Mutating a minibinder against a catfish interferon-induced protein 44-like

The starting design was a 93-residue minibinder set against interferon-induced protein 44-like from Siluroidei, possibly a single domain of that protein. All structures were computer models, and every effect on binding was predicted from those models rather than measured.

Target sequence: MGAEKDSGVLSEDIISALKGHIKEGYMFNFETPLSESSFYYNKNPTLSDQMHCLVFVMPADTISTQDKKFLQKIKSVVKAASSMGIPQVIFMTRVDLACPLTKKKLQNVYKSKKIKDNMQICSYELAVPVNRIFPVLNYHEQIHMDEDIICLMLDALTKIIYWANDYVLKKSSQQQSTCE

Starting design: NDDDISFRILLAFPDKDDEEKVIQFRVSDNKKDFEKSFKNALKYLGIDDDEKEKKVDKIVKKVKKKAKKNGGDIGNLTLALAAIILMVILNLQ

Predicted structure:
């Protein structure tokens, strides 16, 4: 039997990276966790070595198909980030609007409710506040940059920069206080 | 460098084959750190030929143009982060 991919290996390495134990340049894999003897293992991470924001890109159908083992592993990563105070953000993809003209109007109303429902399910399953979940709308038949996707992305990225920098500043203040 | 902005992001995403990929990268207003981390992130995304680099350049130009219309000039931090995340999202389509 060959080695099987295991979401437990991935979640273990992600949590290790959150704590700063994995140097840049390491190629994550799902068969073996990073060994503490590896060149890429950082034994004594600093605040600068930690992750300061965790970003997931998740297709909407991943949540609605209810792969419970995968979702539980992701939830364990989210819980670890939360306990460290590290902000988490989710980009929910594959939320399509493509339809014939008359069906587009009816399906746009229906798809908007479906998007909202998927965001609520994602928020509940992963314990991530709904305001940290950003739906990305794509046109299935043509992939191109449009103004609406860029505008959503700029808004989300502004928030990511704010949350990550706020985390760093708060933790830096705590370290300065203890050095007194 | 108390005034420098520097933070690390862990980005987890499925590739086109629904296999999970994870990249780590640093967002920094230090030019040297920014360029090093941005190049590493592009390598992890498989953006290592001229055709894919042209796609990144197009994304960068569109993000920059939209930011100007919204009354601001975005810095290299936002531009790099936008390019990386949009490449991930678009490559998954």
């Amino acid at each position: 039997m060959g080695a099987e991919k295991d979401s437990g290996v991935l979640s273990e390495d992600i949590i290790s990276a959150l704590k700063g134990h994995i140097k840049e340049g390491y190629m994550f894999n799902f068969e073996t966790p990073l060994s503490e003897s590896s060149f890429y293992y950082n034994k004594n991470p600093t605040l600068s070595d930690q992750m300061h924001c965790l970003v997931f890109v998740m297709p909407a159908d991943t949540i609605s198909t209810q792969d419970k083992k995968f979702l539980q592993k992701i939830k364990s990563v989210v819980k670890a980030a939360s306990s460290m105070g590290i902000p988490q953000v989710i980009f929910m993809t594959r939320v399509d609007l493509a339809c014939p003209l008359t069906k587009k109007k009816l399906q746009n109303v229906y798809k908007s409710k479906k998007i909202k429902d998927n965001m609520q399910i994602c928020s509940y399953e992963l314990a991530v506040p709904v305001n940290r979940i950003f739906p990305v709308l794509n046109y299935h038949e043509q992939i191109h940059m449009d103004e609406d996707i860029i505008c959503l992305m700029l808004d989300a990225l502004t928030k990511i920069i704010y949350w990550a920098n706020d985390y760093v500043l708060k933790k830096s203040s705590q370290q300065q206080s203890t050095c007194e | 460098n108390d005034d420098d902005i520097s933070f690390r992001i862990l980005l987890a995403f499925p590739d086109k084959d629904d296999e999970e990929k994870v990249i780590q990268f640093r967002v920094s207003d230090n030019k040297k750190d920014f360029e090093k981390s941005f190049k590493n992130a592009l390598k992890y995304l498989g953006i290592d030929d001229d055709e894919k680099e042209k796609k990144v350049d197009k994304i960068v130009k569109k993000v920059k143009k939209k930011a100007k219309k919204n009354g601001g000039d975005i810095g290299n931090l936002t531009l790099a982060l936008a390019a990386i995340i949009l490449m991930v999202i678009l490559n998954l389509q």

The binder's first strand paired with the target strand running from Cys53 to Val57, with backbone hydrogen bonds from Arg8, Leu10 and Ala12. Its second strand lay against target Ile14, Ile22 and Phe28, and its first helix reached target Gly25 and Met27. The other two helices covered a largely hydrophobic target surface that included Phe91, Met153 and Leu157. Each variant was compared with the parent sequence, meaning the best design up to that point.

Variant 1. V22I/L92I/Q93L scored about level with the parent sequence and was not kept. On the binder's second strand, Ile22 met target Ile14 and Phe28 just as valine had, so the extra carbon found no new partner. At the binder's C terminus, positions 92 and 93 gave up contacts that had been marginal anyway.

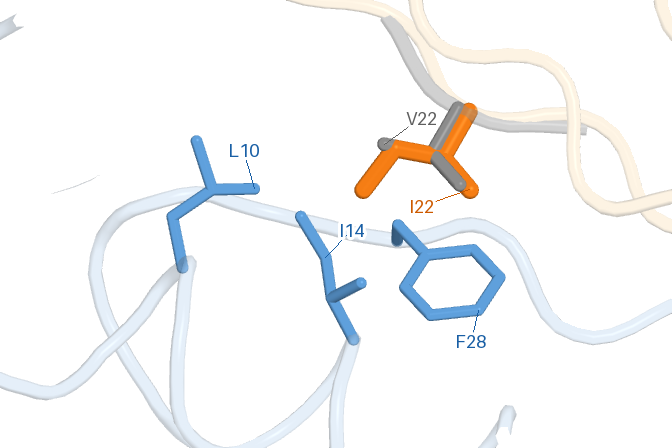
V22I with target Leu10, Ile14 and Phe28, showing the old side chain in gray, the new one in orange and target residues in blue. Each close-up shows one of several predicted models, with close polar atoms joined by dashes; the text goes by what most predictions agree on, which may be fewer bonds.

Variant 2. Y44S/T78A/N91K left predicted binding essentially unchanged, and the parent stayed. In the binder's first helix, Tyr44 had hydrogen-bonded to the backbone of target Gly25 and rested against Met27, whereas serine only grazed Met27. Binder Ala78 and Lys91 made little contact. The tyrosine therefore looked dispensable, although the other mutations could have masked its loss.

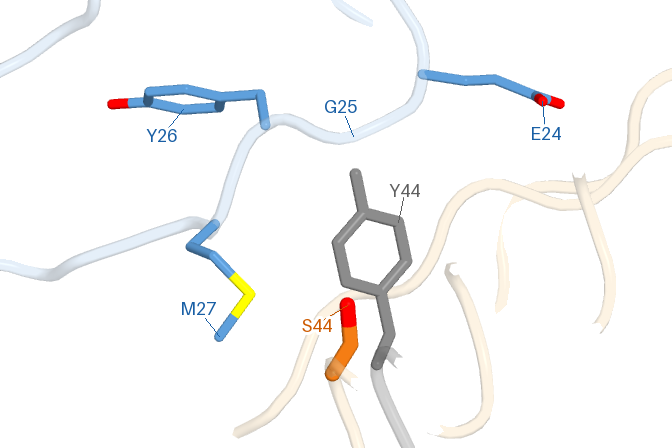
Y44S beside target Glu24, Gly25, Tyr26 and Met27.

Variant 3. A12I/Y44S/L86N was a better predicted binder and became the parent sequence. Binder Ile12 kept alanine's backbone hydrogen bonds and its contact with target Phe56, while extending to Ile14 and Leu54. Ser44 again surrendered the tyrosine's contacts, and Asn86 in the third helix largely withdrew from target Met145 and Met153. Better filling of the hydrophobic space beside the paired strands was the likeliest benefit, though A12I was not tested alone.

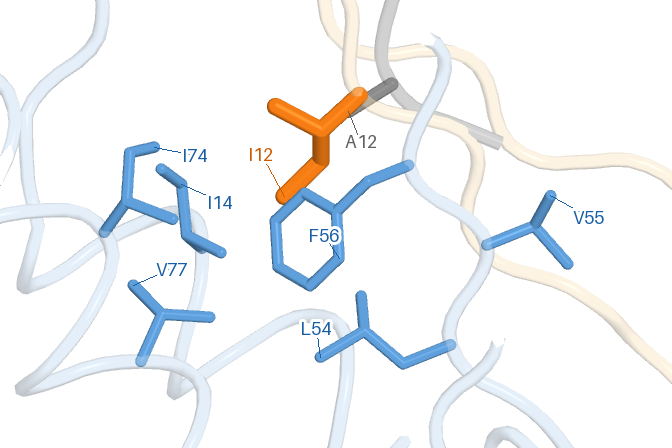
A12I among target Ile14, Leu54, Phe56 and Val77.

Variant 4. L10F/L11Y/Q24W was predicted to impair binding and was dropped. Binder Phe10 added target Ile14 to leucine's partners, and Tyr11 reached Phe91. Trp24 traded glutamine's hydrogen bonds to the backbone of target Ile22 and Lys23 for one to Glu24. The binder also shifted on the target, suggesting that these larger rings did not all fit the original arrangement.

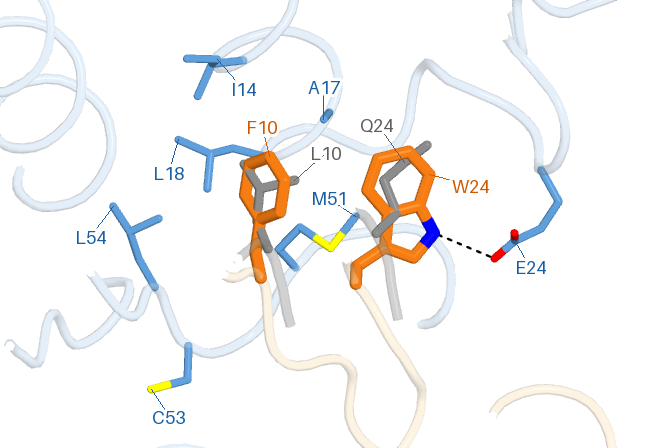
L10F and Q24W near target Ile14, Leu18, Glu24 and Met51.

Variant 5. D18E/R26N/L81M scored below the parent and was set aside. Binder Asp18 had sat near the like charge of target Asp67, and glutamate instead brushed Phe30. Any relief was apparently outweighed elsewhere: Asn26 lost arginine's hydrogen bond to the target Ser48 backbone, and Met81 did not hold leucine's contacts with target Leu157 and Ile160.

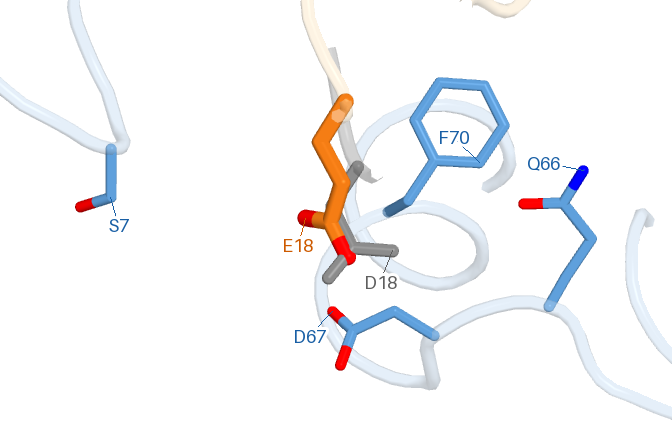
D18E near target Gln66, Asp67 and Phe70.

Variant 6. I12D/Q24T/L81M was a much poorer predicted binder and was discarded. Binder Asp12 preserved the strand pairing but lost target Ile14 and Leu54, and it placed a carboxylate in hydrophobic surroundings, where shedding water is costly. Thr24 lacked glutamine's hydrogen bonds to the target backbone. Met81 did reach target Leu157 and Ile161 this time, so the strand mutations were the stronger suspects.

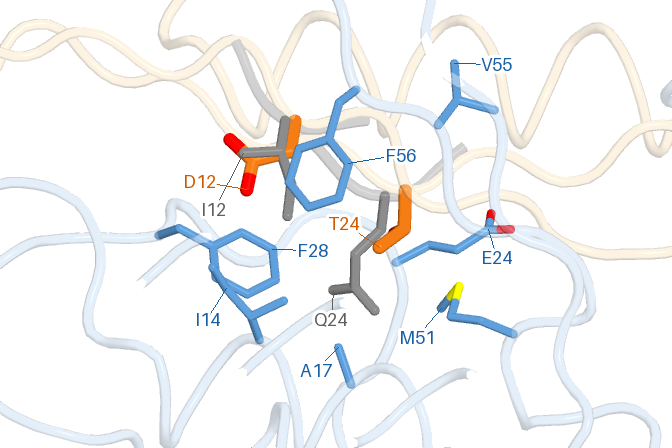
I12D and Q24T with target Ile14, Phe28, Met51 and Phe56.

Variant 7. S44I/V63A/L77M was disfavored by the calculation and went no further. Binder Ile44 restored contact with target Met27, and Met77 met Ile161 as leucine had. Ala63 lost only a faint touch on target Ile150 and Leu154. These contacts did not readily explain the decline.

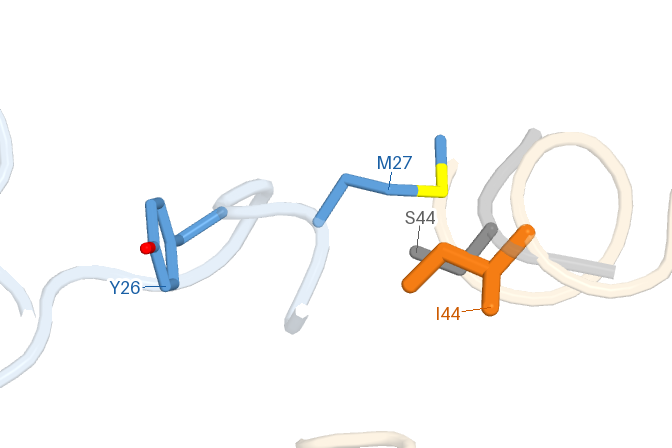
S44I beside target Tyr26 and Met27.

Variant 8. F7L/L10S/N86D was predicted to be damaging, so the parent remained. Binder Ser10 retained its backbone hydrogen bonds but let go of target Ala17, Leu18 and Leu54, probably leaving a hydrophobic hollow underfilled. Leu7 exchanged target His52 for Asn165, and Asp86 lay against Tyr139. As at position 12, strand pairing survived while side-chain packing was lost.

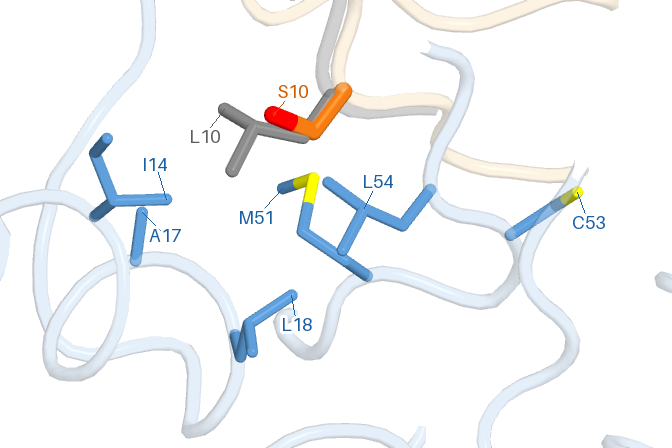
L10S facing target Ala17, Leu18, Met51 and Leu54.

Variant 9. I12F/A82I/Q93Y was a poorer predicted binder and was not retained. Binder Phe12 reached target Val77 but no longer met Leu54, and neighboring Pro14 moved off target Pro59. Ile82 gained contact with target Leu154 and Leu157, and Tyr93 with Asn138 and His140. The added bulk did not help overall, perhaps because a flat ring suited position 12 less well than a branched chain.

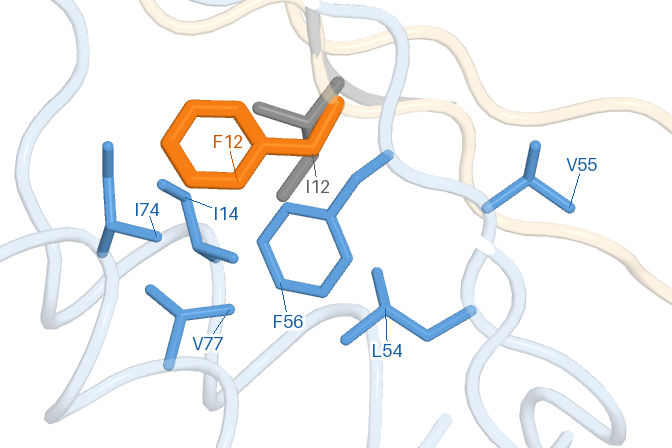
I12F among target Ile14, Leu54, Phe56 and Val77.

Variant 10. R8I/L10F/S44N ranked below the parent in the calculation and was dropped. Binder Arg8 had formed a salt bridge with target Glu24 and a hydrogen bond to the Asp49 backbone, and an isoleucine side chain could supply neither. Phe10 added target Ile14 and Phe28, while Asn44 stayed peripheral. Losing arginine's polar contacts was a plausible cost, although binder Arg26 took over a salt bridge to Glu24.

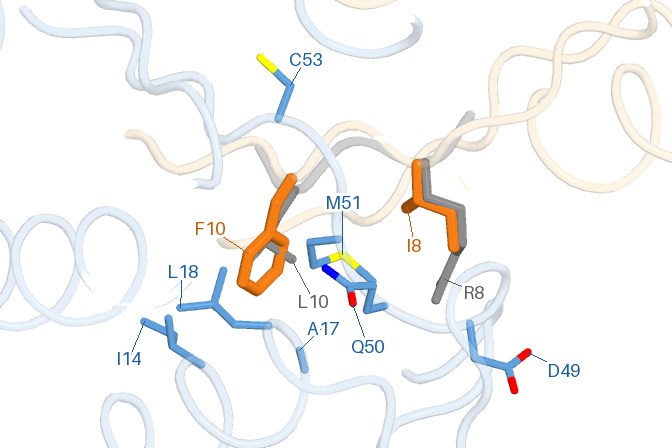
R8I and L10F with target Ile14, Leu18, Asp49 and Met51.

Variant 11. R8H/K55R/L81P was predicted to weaken binding and was left behind. Binder His8 hydrogen-bonded to the backbone of target Asp49 and Gln50 but made no salt bridge with Glu24. Arg55 had no lasting target contact. Pro81 kept target Leu157 but lost Ile160, and proline, lacking an amide hydrogen, may also have strained the binder's third helix.

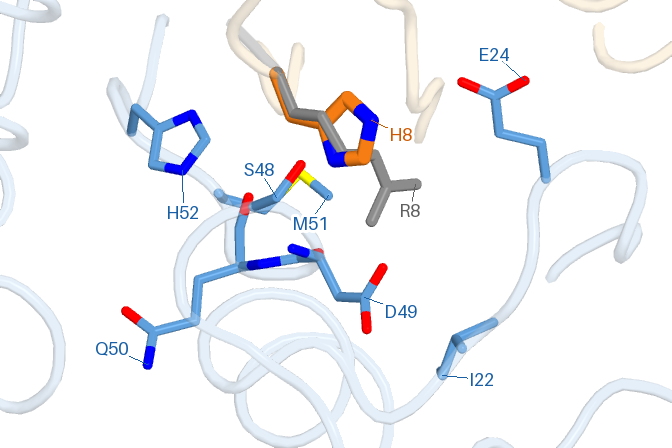
R8H near target Glu24, Asp49, Gln50 and His52.

Variant 12. I9L/P14M/L90F was predicted to improve binding, and all three mutations were carried into a new parent sequence. Binder Leu9 settled against target Cys53 and Val55, which isoleucine had only skimmed. At the end of that strand, Met14 met target Phe70 where proline had met Pro59. In the third helix, Phe90 turned a nearly idle position into one contacting target Asn138, Tyr139 and Ile149. Each offered plausible nonpolar packing, but their contributions could not be separated.

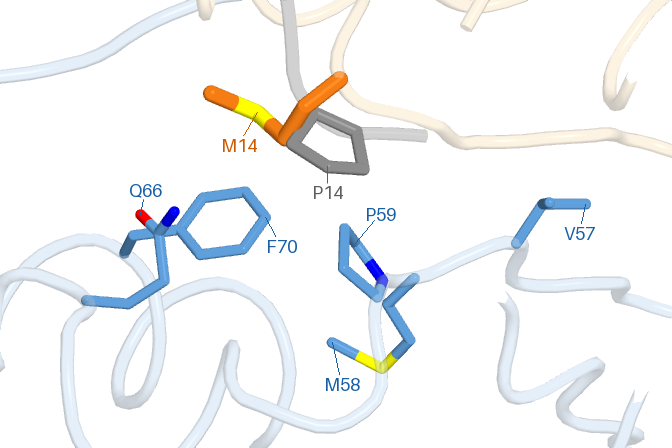
P14M near target Val57, Pro59 and Phe70.

Variant 13. Q24M/L79M/N86L scored far below the new parent and was discarded. Binder Met24 kept glutamine's packing against target Ile22, Phe28 and Met51 but lost its hydrogen bonds to the Ile22 and Lys23 backbone. The binder's first helix also lost contacts with target Glu24 and Gly25. Met79 gained target Ile161, and Leu86 gained Phe91 and Leu157, yet this extra hydrophobic contact evidently did not compensate.

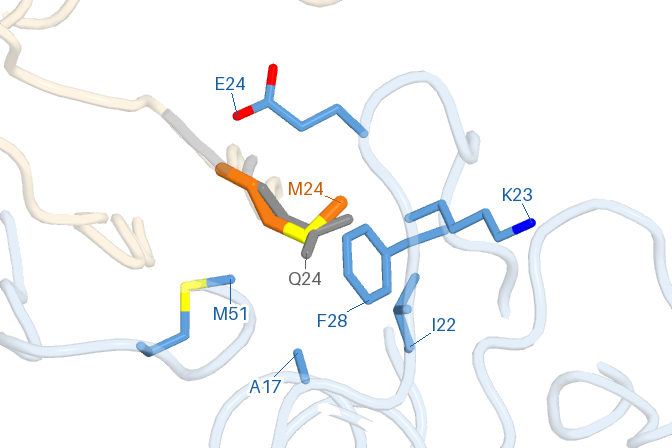
Q24M with target Ile22, Lys23, Phe28 and Met51.

Variant 14. F7Y/N86L/M87Q was disfavored by the calculation, leaving the parent in place. Binder Tyr7 added a hydrogen bond to target Asn165, Gln87 bonded to the backbone of Leu137 and Tyr139, and Leu86 again reached Phe91 and Leu157. Meanwhile binder Leu9, Leu77 and Leu81 lost contact with target Cys53, Ile161 and Leu157, respectively. The new contacts may have come at the expense of existing ones.

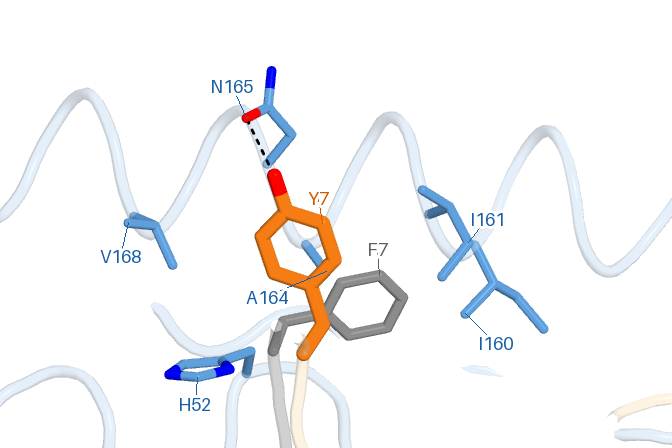
F7Y among target His52, Ile161, Ala164 and Asn165.

Variant 15. R26H/I74W/T78M was predicted to be very damaging and was not kept. Binder His26 lost arginine's hydrogen bonds to target Ser48. Trp74, in the loop before the third helix, met target Ile161 instead of Leu154, and Met78 pressed against Leu154, Leu157 and Ile161. Binder Leu81 lost target Ile160 and Ile161, suggesting that the larger residues had crowded it away.

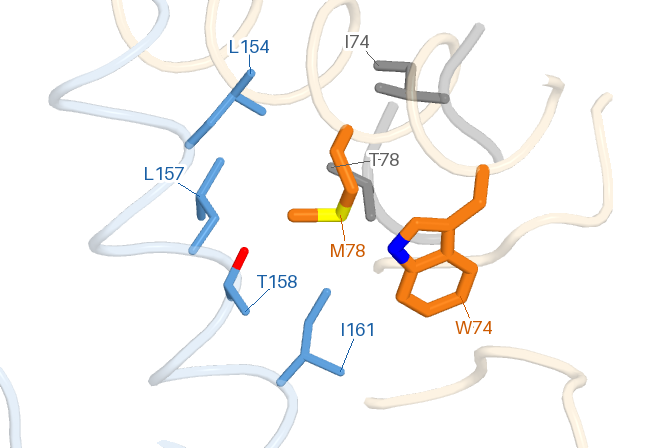
T78M and I74W against target Leu154, Leu157, Thr158 and Ile161.

Variant 16. D4E/N40F/N70E was a far poorer predicted binder and was dropped. Binder position 4 stayed clear of the target, and Glu70 loosened asparagine's contact with target Cys151. In the first helix, Phe40 lay on target Gly25 rather than Glu24, while the binder lost the Arg8 salt bridge and the Gln24 hydrogen bond to target Ile22. The ring may have disturbed this polar cluster.

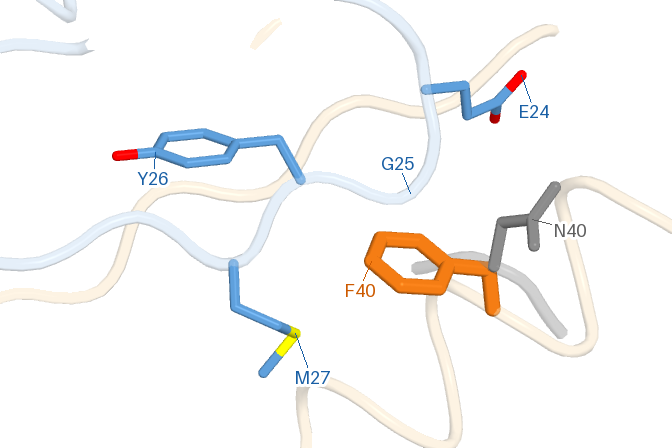
N40F beside target Glu24, Gly25 and Met27.

Variant 17. R26T/N40E/F90N was predicted to be tolerated, scoring about the same as the parent, which was retained. Binder Thr26 hydrogen-bonded to target Glu24 instead of Ser48, and Glu40 maintained asparagine's contact with Glu24. Asn90 gave up nearly all of phenylalanine's packing. Neither Arg26 nor Phe90 thus appeared essential, which cautioned against crediting Phe90 for the gain in variant 12.

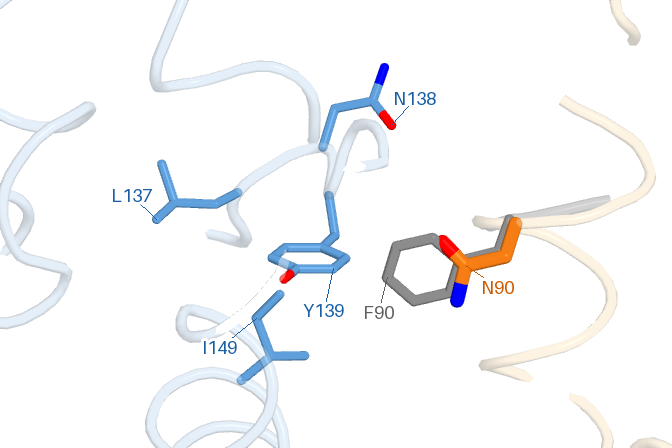
F90N near target Asn138, Tyr139 and Ile149.

Variant 18. I12M/F13Y/N40H was predicted to impair binding severely and was discarded. Binder Met12 kept target Ile14 and Phe56 but, like aspartate and phenylalanine before it, missed Leu54. Tyr13 had only a weak hold on target Val57. His40 moved from target Glu24 to Gly25, as Phe40 had, and the Gln24 hydrogen bond to target Ile22 again disappeared. Any of these could have contributed.

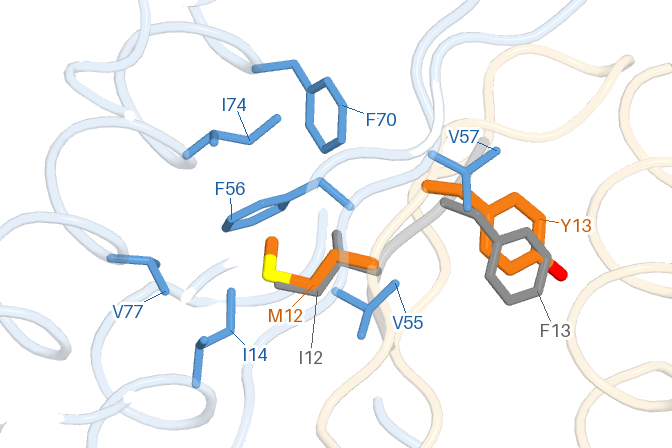
I12M and F13Y with target Ile14, Phe56, Val57 and Phe70.

The best design overall was variant 12, which carried I9L/A12I/P14M/Y44S/L86N/L90F relative to the start. It was a far better predicted binder than the starting design, and its interface was modelled with confidence.

Final design: NDDDISFRLLLIFMDKDDEEKVIQFRVSDNKKDFEKSFKNALKSLGIDDDEKEKKVDKIVKKVKKKAKKNGGDIGNLTLALAAIINMVIFNLQ

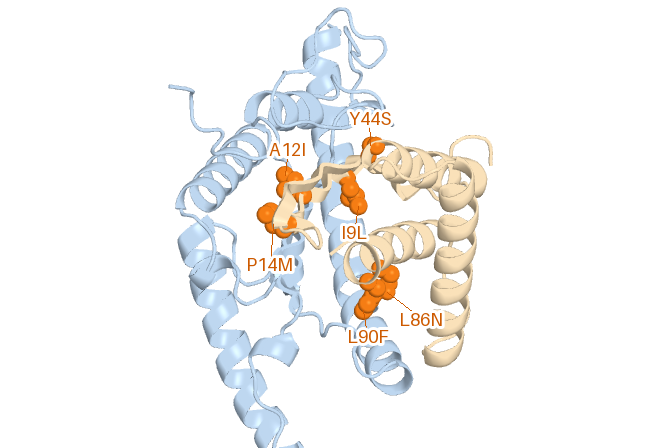
The whole final complex, with the target in pale blue, the binder in pale orange and side chains differing from the start as orange spheres.

The predictions favored a binder strand paired with target Cys53 to Val57 and lined with hydrophobic side chains of moderate size. Binder Leu10 and Ile12 covered the surface around target Ile14, Leu18, Leu54 and Phe56, supported by Leu9 and Met14. Variants with aromatic or polar replacements at 10 or 12 all scored lower, as did the one with Met12. At the polar edge, the calculations favored Arg8 to reach target Glu24 and Asp49, Gln24 to bond with the backbone of Ile22 and Lys23, and a polar residue without a ring at 40.

On the helical side, the preferred design kept binder Ile74, Leu77, Leu81 and Ile85 against the target's hydrophobic face, with asparagine at 86. Positions 26, 44 and 90 appeared more forgiving. Because mutations always came in groups, these preferences remained inferences. On that basis, the predictions argued against charge at 12, proline at 81, extra bulk around 74 and 78, and trading hydrogen bonds at the polar edge for hydrophobic contact.